Mutating a minibinder against a Paenibacillus universal stress protein

The target is a nucleotide-binding universal stress protein of the UspA family from Paenibacillus, or possibly one domain of it.

Target sequence: MMSNKILAVIDSTSLSQQAIEIAFQVAQKKRTALDIVFCEHHHRSIFNFGFTMIASLSYSGYVPIDQYAAEDLLVIQAEDQDKLNQLQRDAVLAGIDASIFRVEGSPSPVIAELTEQYSYKLIVIGDRRVQRNRKRLFKHVRRKMEQSPRCPILIMQ

Starting binder: GLPEVRRRVRIVEAIMNELGVDMRATATPEGITAYLRQKGRLPSIILFSPVEAQVEFFSLFYPEVRREYERRAGL

A model of the two together, with the target as the first chain:
């Protein structure tokens, strides 16, 4: 049985902190579960080269000509994971049933897919790509918002 | 209709501003857009479909909003 949850969509920018603060407050007040989705944004050329390396992160193979770029990506991913691990600990301390997901890609299509699968009672977005292009978000969710009117969408600025 | 929705949105706007929350909201046939300004932060944008969702949301943070809204709206 799907319960009405709260969705927080975040990136690695400072907008994420604002979104998390609101999401935690509402999850506590309504005593509801919280899905947190971290939308990763990778440079395509580095990601294509590093895709094999990322898919094999448990092995210690040598990274060829773009070793600096691959090492920077791995450091960034580790720093992001540390932040997500801390966020999970914060949720536990706050008594919030939180599930944290890392997703590759653009936030607007991800939000559209999730809202087709779940009935969220609030969507909070702390993602600079959405902040800079709200029109794209509206394109993806317009029909769903008309059919499911009791779900506010909060966009951090 | 839309004129009644606009009236109710302005009631919520007035209540929030009286509580010290710098909020403005507009209503169209597609829904309600609220713009909030908090001290030291950029304004946030919130999309609501019916005004009742707006009242529910703000009442989570300011419980008096529902009472004042119902009183002023004649509900």
């Amino acid at each position: 049985m799907m319960s009405n949850k709260i969705l927080a969509v975040i990136d690695s920018t400072s907008l994420s902190q604002q979104a998390i603060e609101i999401a935690f407050q509402v999850a506590q007040k309504k005593r509801t579960a919280l899905d947190i989705v971290f939308c990763e944004h990778h440079h395509r050329s580095i990601f294509n080269f590093g895709f094999t390396m990322i898919a094999s992160l448990s092995y210690s193979g040598y990274v060829p000509i773009d070793q600096y770029a691959a090492e920077d990506l791995l450091v960034i991913q580790a720093e992001d994971q540390d932040k997500l691990n801390q966020l999970q600990r914060d949720a536990v301390l706050a008594g919030i049933d939180a599930s944290i997901f890392r997703v590759e890609g653009s936030p607007s299509p991800v939000i559209a897919e999730l809202t087709e699968q779940y009935s969220y009672k609030l969507i909070v977005i702390g993602d600079r790509r959405v902040q800079r292009n709200r029109k794209r978000l509206f394109k993806h969710v317009r029909r769903k918002m008309e059919q499911s009117p009791r779900c506010p969408i909060l966009i951090m600025q | 209709g839309l004129p009644e929705v606009r009236r109710r949105v302005r009631i919520v706007e007035a209540i929030m501003n009286e509580l010290g929350v710098d909020m403005r909201a507009t209503a169209t046939p597609e829904g309600i857009t609220a713009y909030l300004r908090q001290k030291g932060r950029l304004p946030s944008i919130i999309l609501f479909s019916p005004v009742e969702a707006q009242v529910e949301f703000f009442s989570l943070f300011y419980p008096e909003v529902r009472r004042e809204y119902e009183r002023r709206a004649g509900l």

Every structure and outcome here is computed, and no binding has been measured.

1. What does F61→T do in the binder's second helix, where F61 rests against target V26 and K29? It is predicted to impair binding severely, so the starting design remains the incumbent. The variant cannot be placed reliably on the target. Threonine probably lacks the reach and nonpolar surface of the ring.

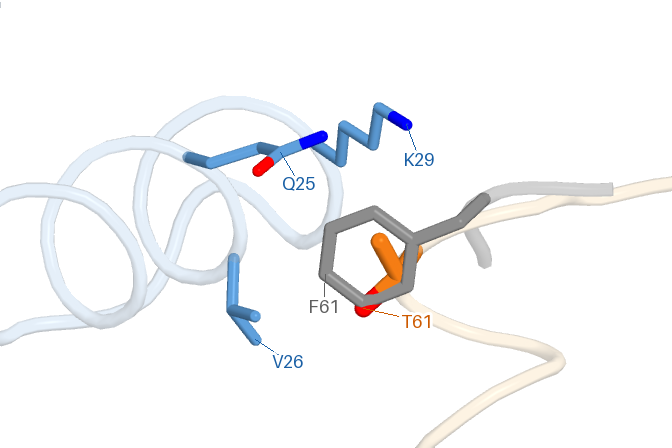
F61→T near target Q25, V26 and K29, with the old side chain gray, the new one orange and target residues blue. Dashes in these pictures mark polar contacts in a single prediction; the text follows the consensus of the predictions, so the two can differ.

2. How does S44→I fare in the binder's third strand, where serine only grazes target L154 through Q157? It is predicted to improve binding greatly and becomes the incumbent. I44 nestles against target L154 and M156, and binder R41 gains contact with target Q18. Isoleucine favors strands and likely covers nonpolar surface that serine leaves bare.

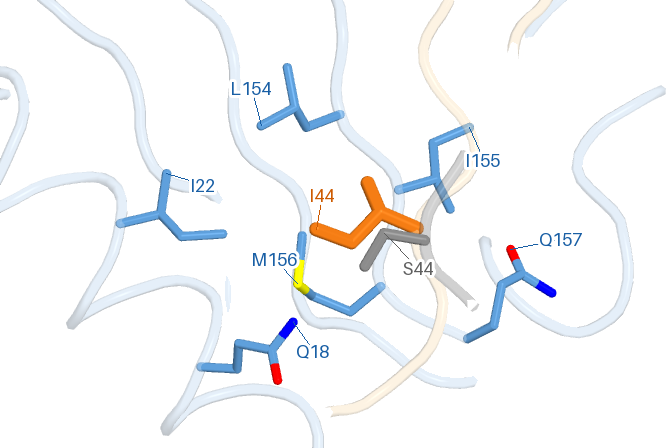
S44→I with target Q18, I22 and L154 through Q157.

3. What follows from G31→M in the binder's second strand, where glycine lies at the fringe of target R150? The mutation is predicted to be highly deleterious, and no dependable binding arrangement emerges. There may be no room for a side chain here, or the backbone may need glycine's flexibility.

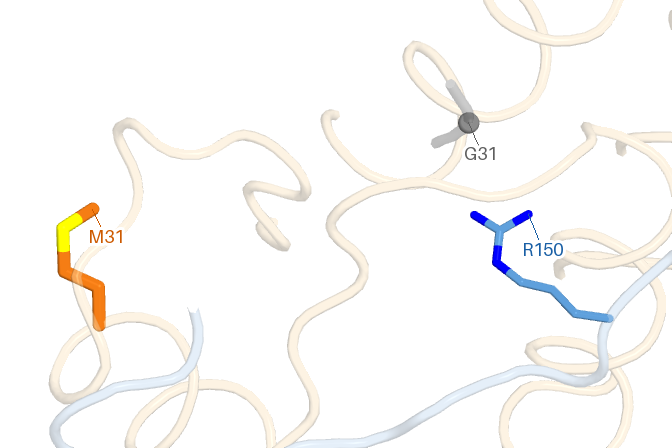
G31→M, overlaid on the earlier design's pose, with target R150.

4. In the binder's third strand, I46 leans on target L154, so what does I46→Q bring? It is predicted to be very harmful. The model cannot settle on a placement for this variant. A polar amide is presumably a poor partner for leucine, since burying it leaves hydrogen-bonding groups unsatisfied.

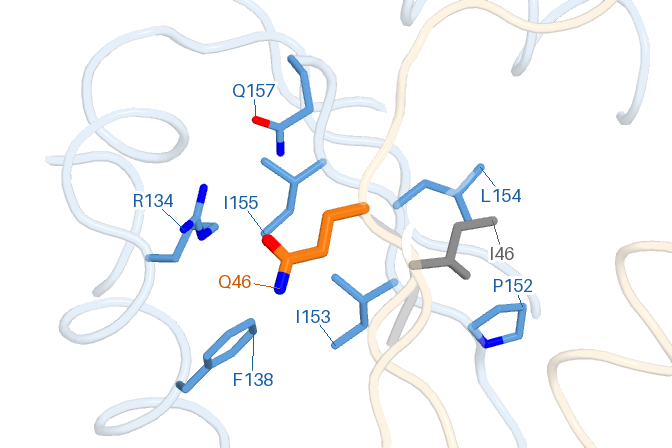
I46→Q with target R134, F138, P152 through I155 and Q157.

5. What is the effect of F61→I, given that the incumbent's F61 lies across target Q25, V26 and K29? The mutation is predicted to impair binding sharply. I61 merely brushes target K29. Taken with threonine in round 1, this suggests that short, β-branched side chains cannot span this stretch of target helix, even when nonpolar.

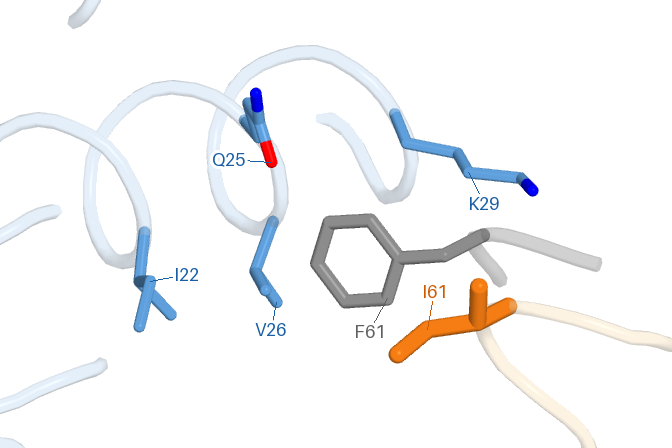
F61→I with target I22, Q25, V26 and K29.

6. Binder L60, in the second helix, touches target V26 and K30 and makes a backbone hydrogen bond to target K29, so how does L60→Y compare? It is predicted to be deleterious. Y60 keeps only the K30 contact, and binder F61 loses target K29, although binder P43 gains a backbone hydrogen bond to target Q157. The ring seems to fit less well than leucine beside V26.

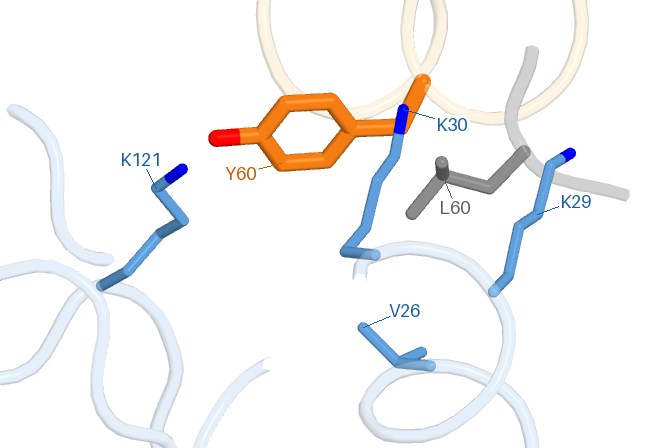
L60→Y with target V26, K29, K30 and K121.

7. What happens with I44→F, where the binder's isoleucine sits against target L154 and M156? This is predicted to be strongly deleterious. F44 keeps both partners and adds target I22. Elsewhere, binder R41 loses target Q18, while binder F48 leaves target P152 to binder S49 and turns to target F138 and M145. The larger ring may shift the whole strand, so added contacts need not mean a better fit.

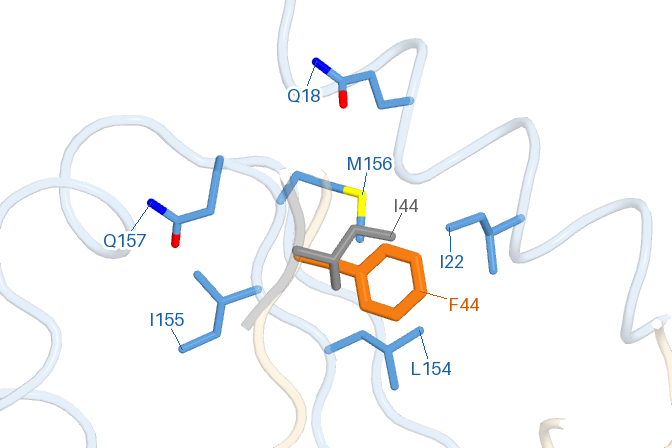
I44→F with target Q18, I22 and L154 through Q157.

8. How does L60→Q play out at the binder leucine that meets target V26, K29 and K30? It is predicted to impair binding heavily. Q60 retains the backbone hydrogen bond to K29 and the contact with K30, but loses V26, and binder F61 again loses target K29. Both replacements give up V26, which points to leucine's nonpolar fit there as the useful feature.

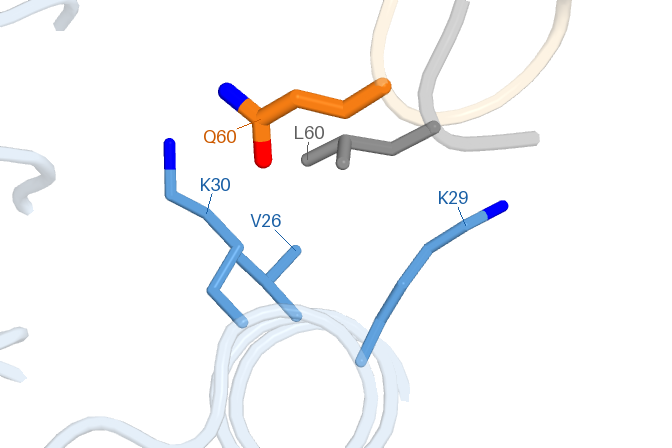
L60→Q with target V26, K29 and K30.

9. What comes of G31→E, at the binder glycine that skims target R150? The mutation is predicted to be very harmful, leaving no trustworthy model of the complex. Glutamate could in principle pair with arginine, but it fares poorly just as methionine does, suggesting that the trouble lies in replacing glycine.

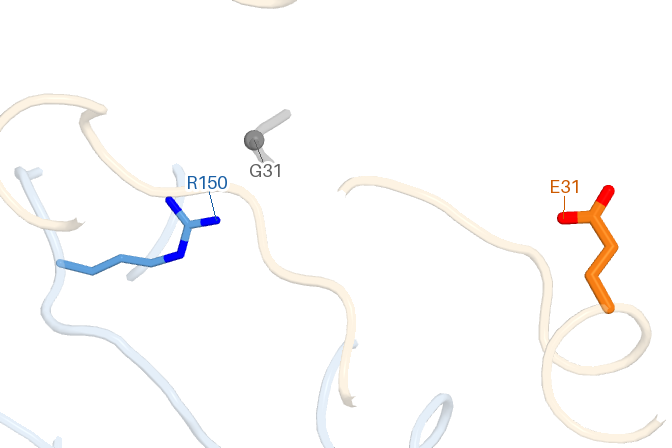
G31→E, overlaid on the earlier design's pose, with target R150.

10. Binder T28, in the first strand, has no consistent partner on the target, so what does T28→D do? It is predicted to be beneficial and joins I44 in the new incumbent. D28 has no consistent partner either, so the contacts do not explain the gain. An effect on the binder's own fold or charge is possible.

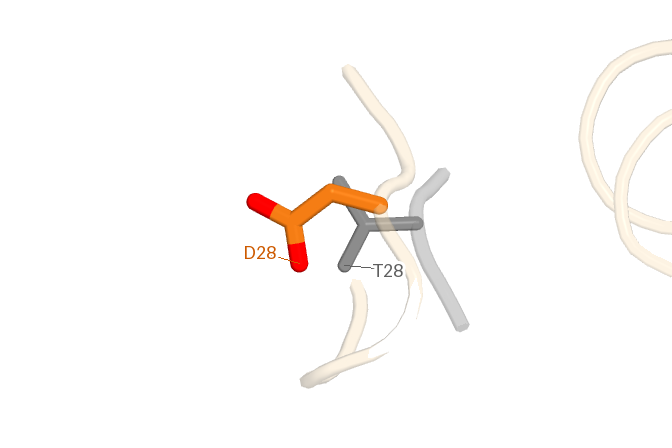
T28→D, with no target residue close enough to draw.

11. How does G31→M behave in this incumbent, whose G31 makes no lasting contact with the target? It is predicted to impair binding severely. M31 also stays clear of the target, yet binder S49 and P50 lose target P149, with S49 moving to target R150. The salt bridge from binder E56 to R150 breaks too. The damage looks indirect, perhaps passing through the binder's fold.

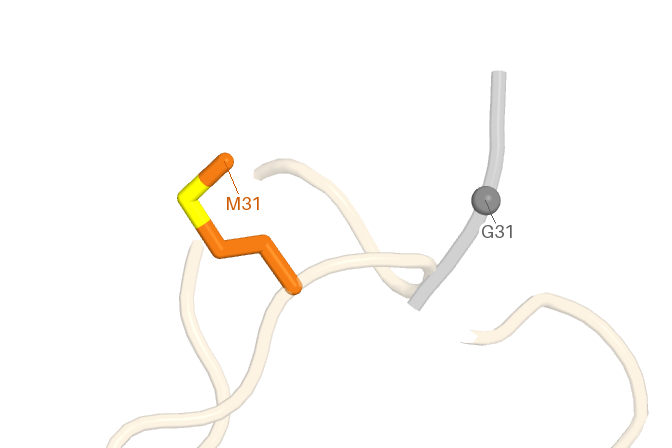
G31→M, with the old binder overlaid on the new pose and no target residue close enough to draw.

12. What does I44→A mean for the binder position that covers target L154 and M156? It is predicted to be highly deleterious. A44 reaches M156 but not L154. Binder L47 stops nestling against target I153, binder S49 loses target P149, and binder E56 loses its salt bridge to target R150. A methyl group is probably too small to anchor the strand.

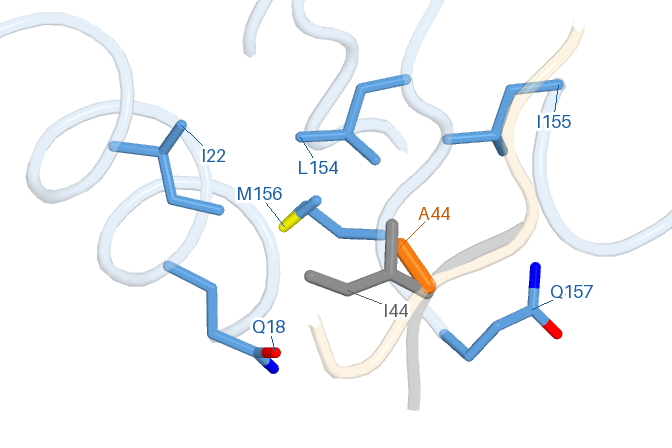
I44→A with target Q18, I22 and L154 through Q157.

13. In the binder's second helix, E52 makes glancing contact with target R150, so how does E52→Y turn out? The mutation is predicted to be very harmful. Y52 finds no regular partner, binder L47 shifts its side chain from target I153 to I155, and binder S49 loses target P149. Removing a negative charge near R150 may matter, though such a faint contact does not fully explain the result.

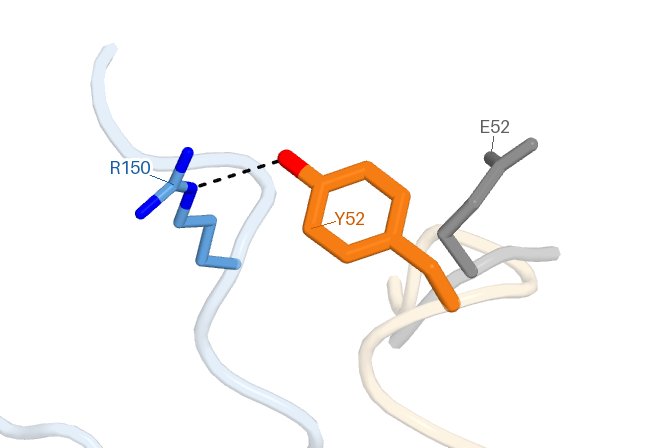
E52→Y with target R150.

14. What results from L47→I in the binder's third strand, where leucine meets target I153 through both its side chain and a backbone hydrogen bond? It is predicted to impair binding. The hydrogen bond survives, but the side chain trades I153 for target F138. Binder S49 moves from target P149 to R150, and binder E56 loses its salt bridge to R150. Branching nearer the backbone apparently alters how the strand sits.

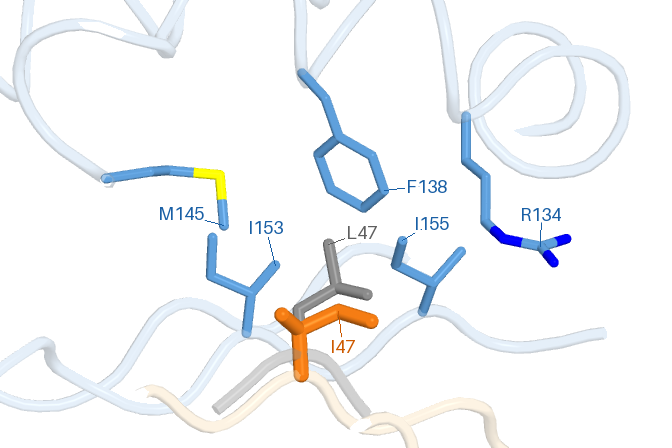
L47→I with target R134, F138, M145, I153 and I155.

15. Where does I44→W lead, starting from the binder isoleucine's contacts with target L154 and M156? It is predicted to be strongly deleterious. W44 keeps both and adds target I22, and binder Y35 gains a hydrogen bond to target R134. However, binder S49 and P50 lose target P149, and binder E56 parts from target R150. As with phenylalanine, extra bulk seems to disturb the far end of the strand.

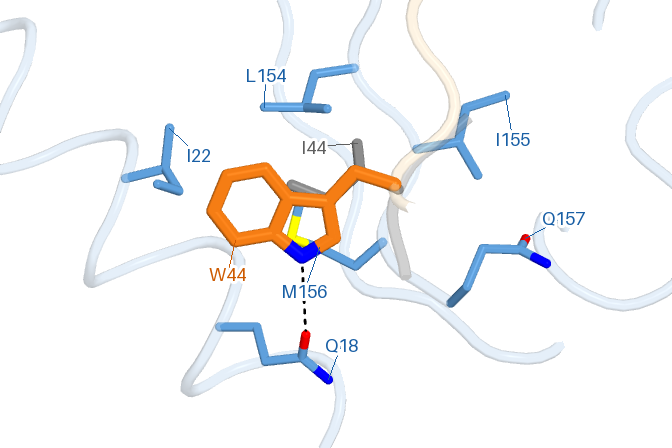
I44→W with target Q18, I22 and L154 through Q157.

16. What does I44→Q do to the binder's hold on target L154 and M156? It is predicted to impair binding substantially. Q44 touches M156 but loses L154, with no other contacts changing. Across the variants tried, this site appears to favor a medium-sized nonpolar side chain that reaches both without crowding.

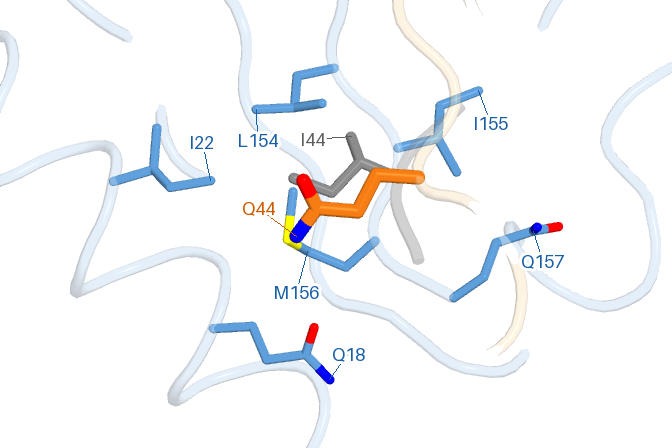
I44→Q with target Q18, I22 and L154 through Q157.

17. Binder F57, in the second helix, rests on target L122, P152 and L154, so what is the effect of F57→N? It is predicted to be extremely harmful, and the binder's placement becomes uncertain. Small, polar asparagine probably cannot cover the nonpolar patch that the ring occupies.

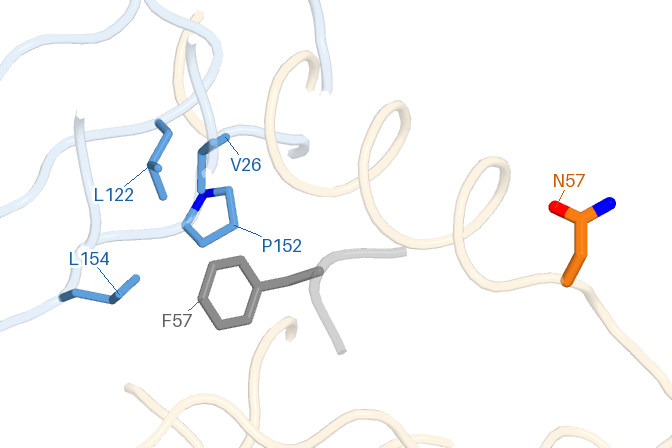
F57→N, overlaid on the earlier design's pose, with target V26, L122, P152 and L154.

18. How does I46→F fare at the binder position that abuts target L154? The mutation is predicted to be highly deleterious. F46 keeps L154 and adds target P152, while binder F48 moves from P152 to target F138 and M145. Binder L47 loses side-chain contact with target I153, and binder F57 gains target I22. The ring may displace its neighbors, so with round 4 in mind, both size and polarity seem to matter.

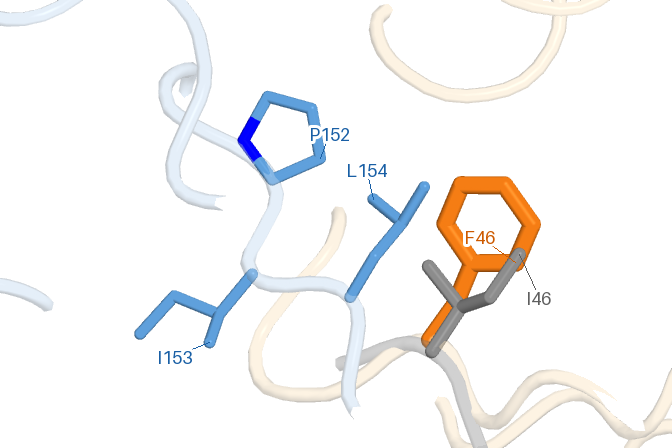
I46→F with target P152, I153 and L154.

19. What follows from P43→K in the binder's third strand, where proline touches target Q157 and shares a backbone hydrogen bond with it? It is predicted to be helpful and becomes the incumbent. K43 keeps the hydrogen bond but gives up the other contact, so no new interaction explains the gain. Lysine may simply suit a strand better than conformationally restricted proline.

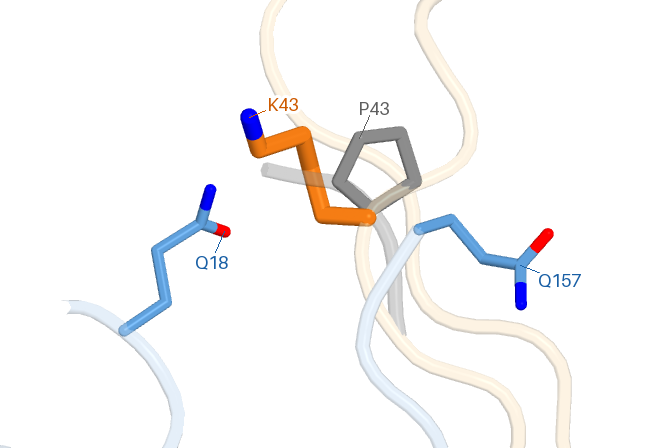
P43→K with target Q18 and Q157.

The best design overall carries T28→D, P43→K and S44→I. It has a confidently modelled interface and is predicted to bind far better than the starting design.

Final binder: GLPEVRRRVRIVEAIMNELGVDMRATADPEGITAYLRQKGRLKIIILFSPVEAQVEFFSLFYPEVRREYERRAGL

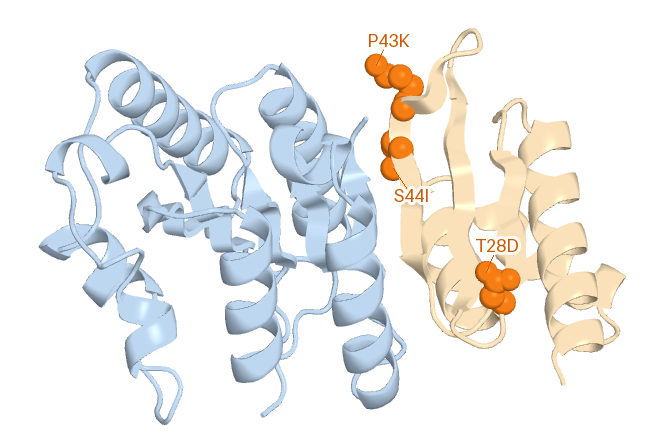
The final complex, with the target pale blue, the binder pale orange and side chains that differ from the start as orange spheres.

The predictions favor a binder strand paired with the target's last strand, with backbone hydrogen bonds from binder K43, I45 and L47 to target Q157, I155 and I153. Along it, they prefer precisely sized aliphatic side chains: binder I44 against target L154 and M156, binder I46 against L154, and binder L47 against target F138, M145 and I153. Binder L42, I45, F48 and P50 also make contact, but are untested.

On the adjoining helix, the predictions favor binder F57 over target L122 and L154, binder L60 beside target V26, K29 and K30, and binder F61 across target Q25, V26 and K29. The untested binder E56 ends up in a salt bridge with target K30. For less certain reasons, the binder also does best with D28, G31, E52 and K43.

What the predictions disfavor is polar or undersized side chains at the nonpolar anchors, aromatic rings at binder positions 44, 46 and 60, β-branching at 47 and 61, and replacing the glycine at 31.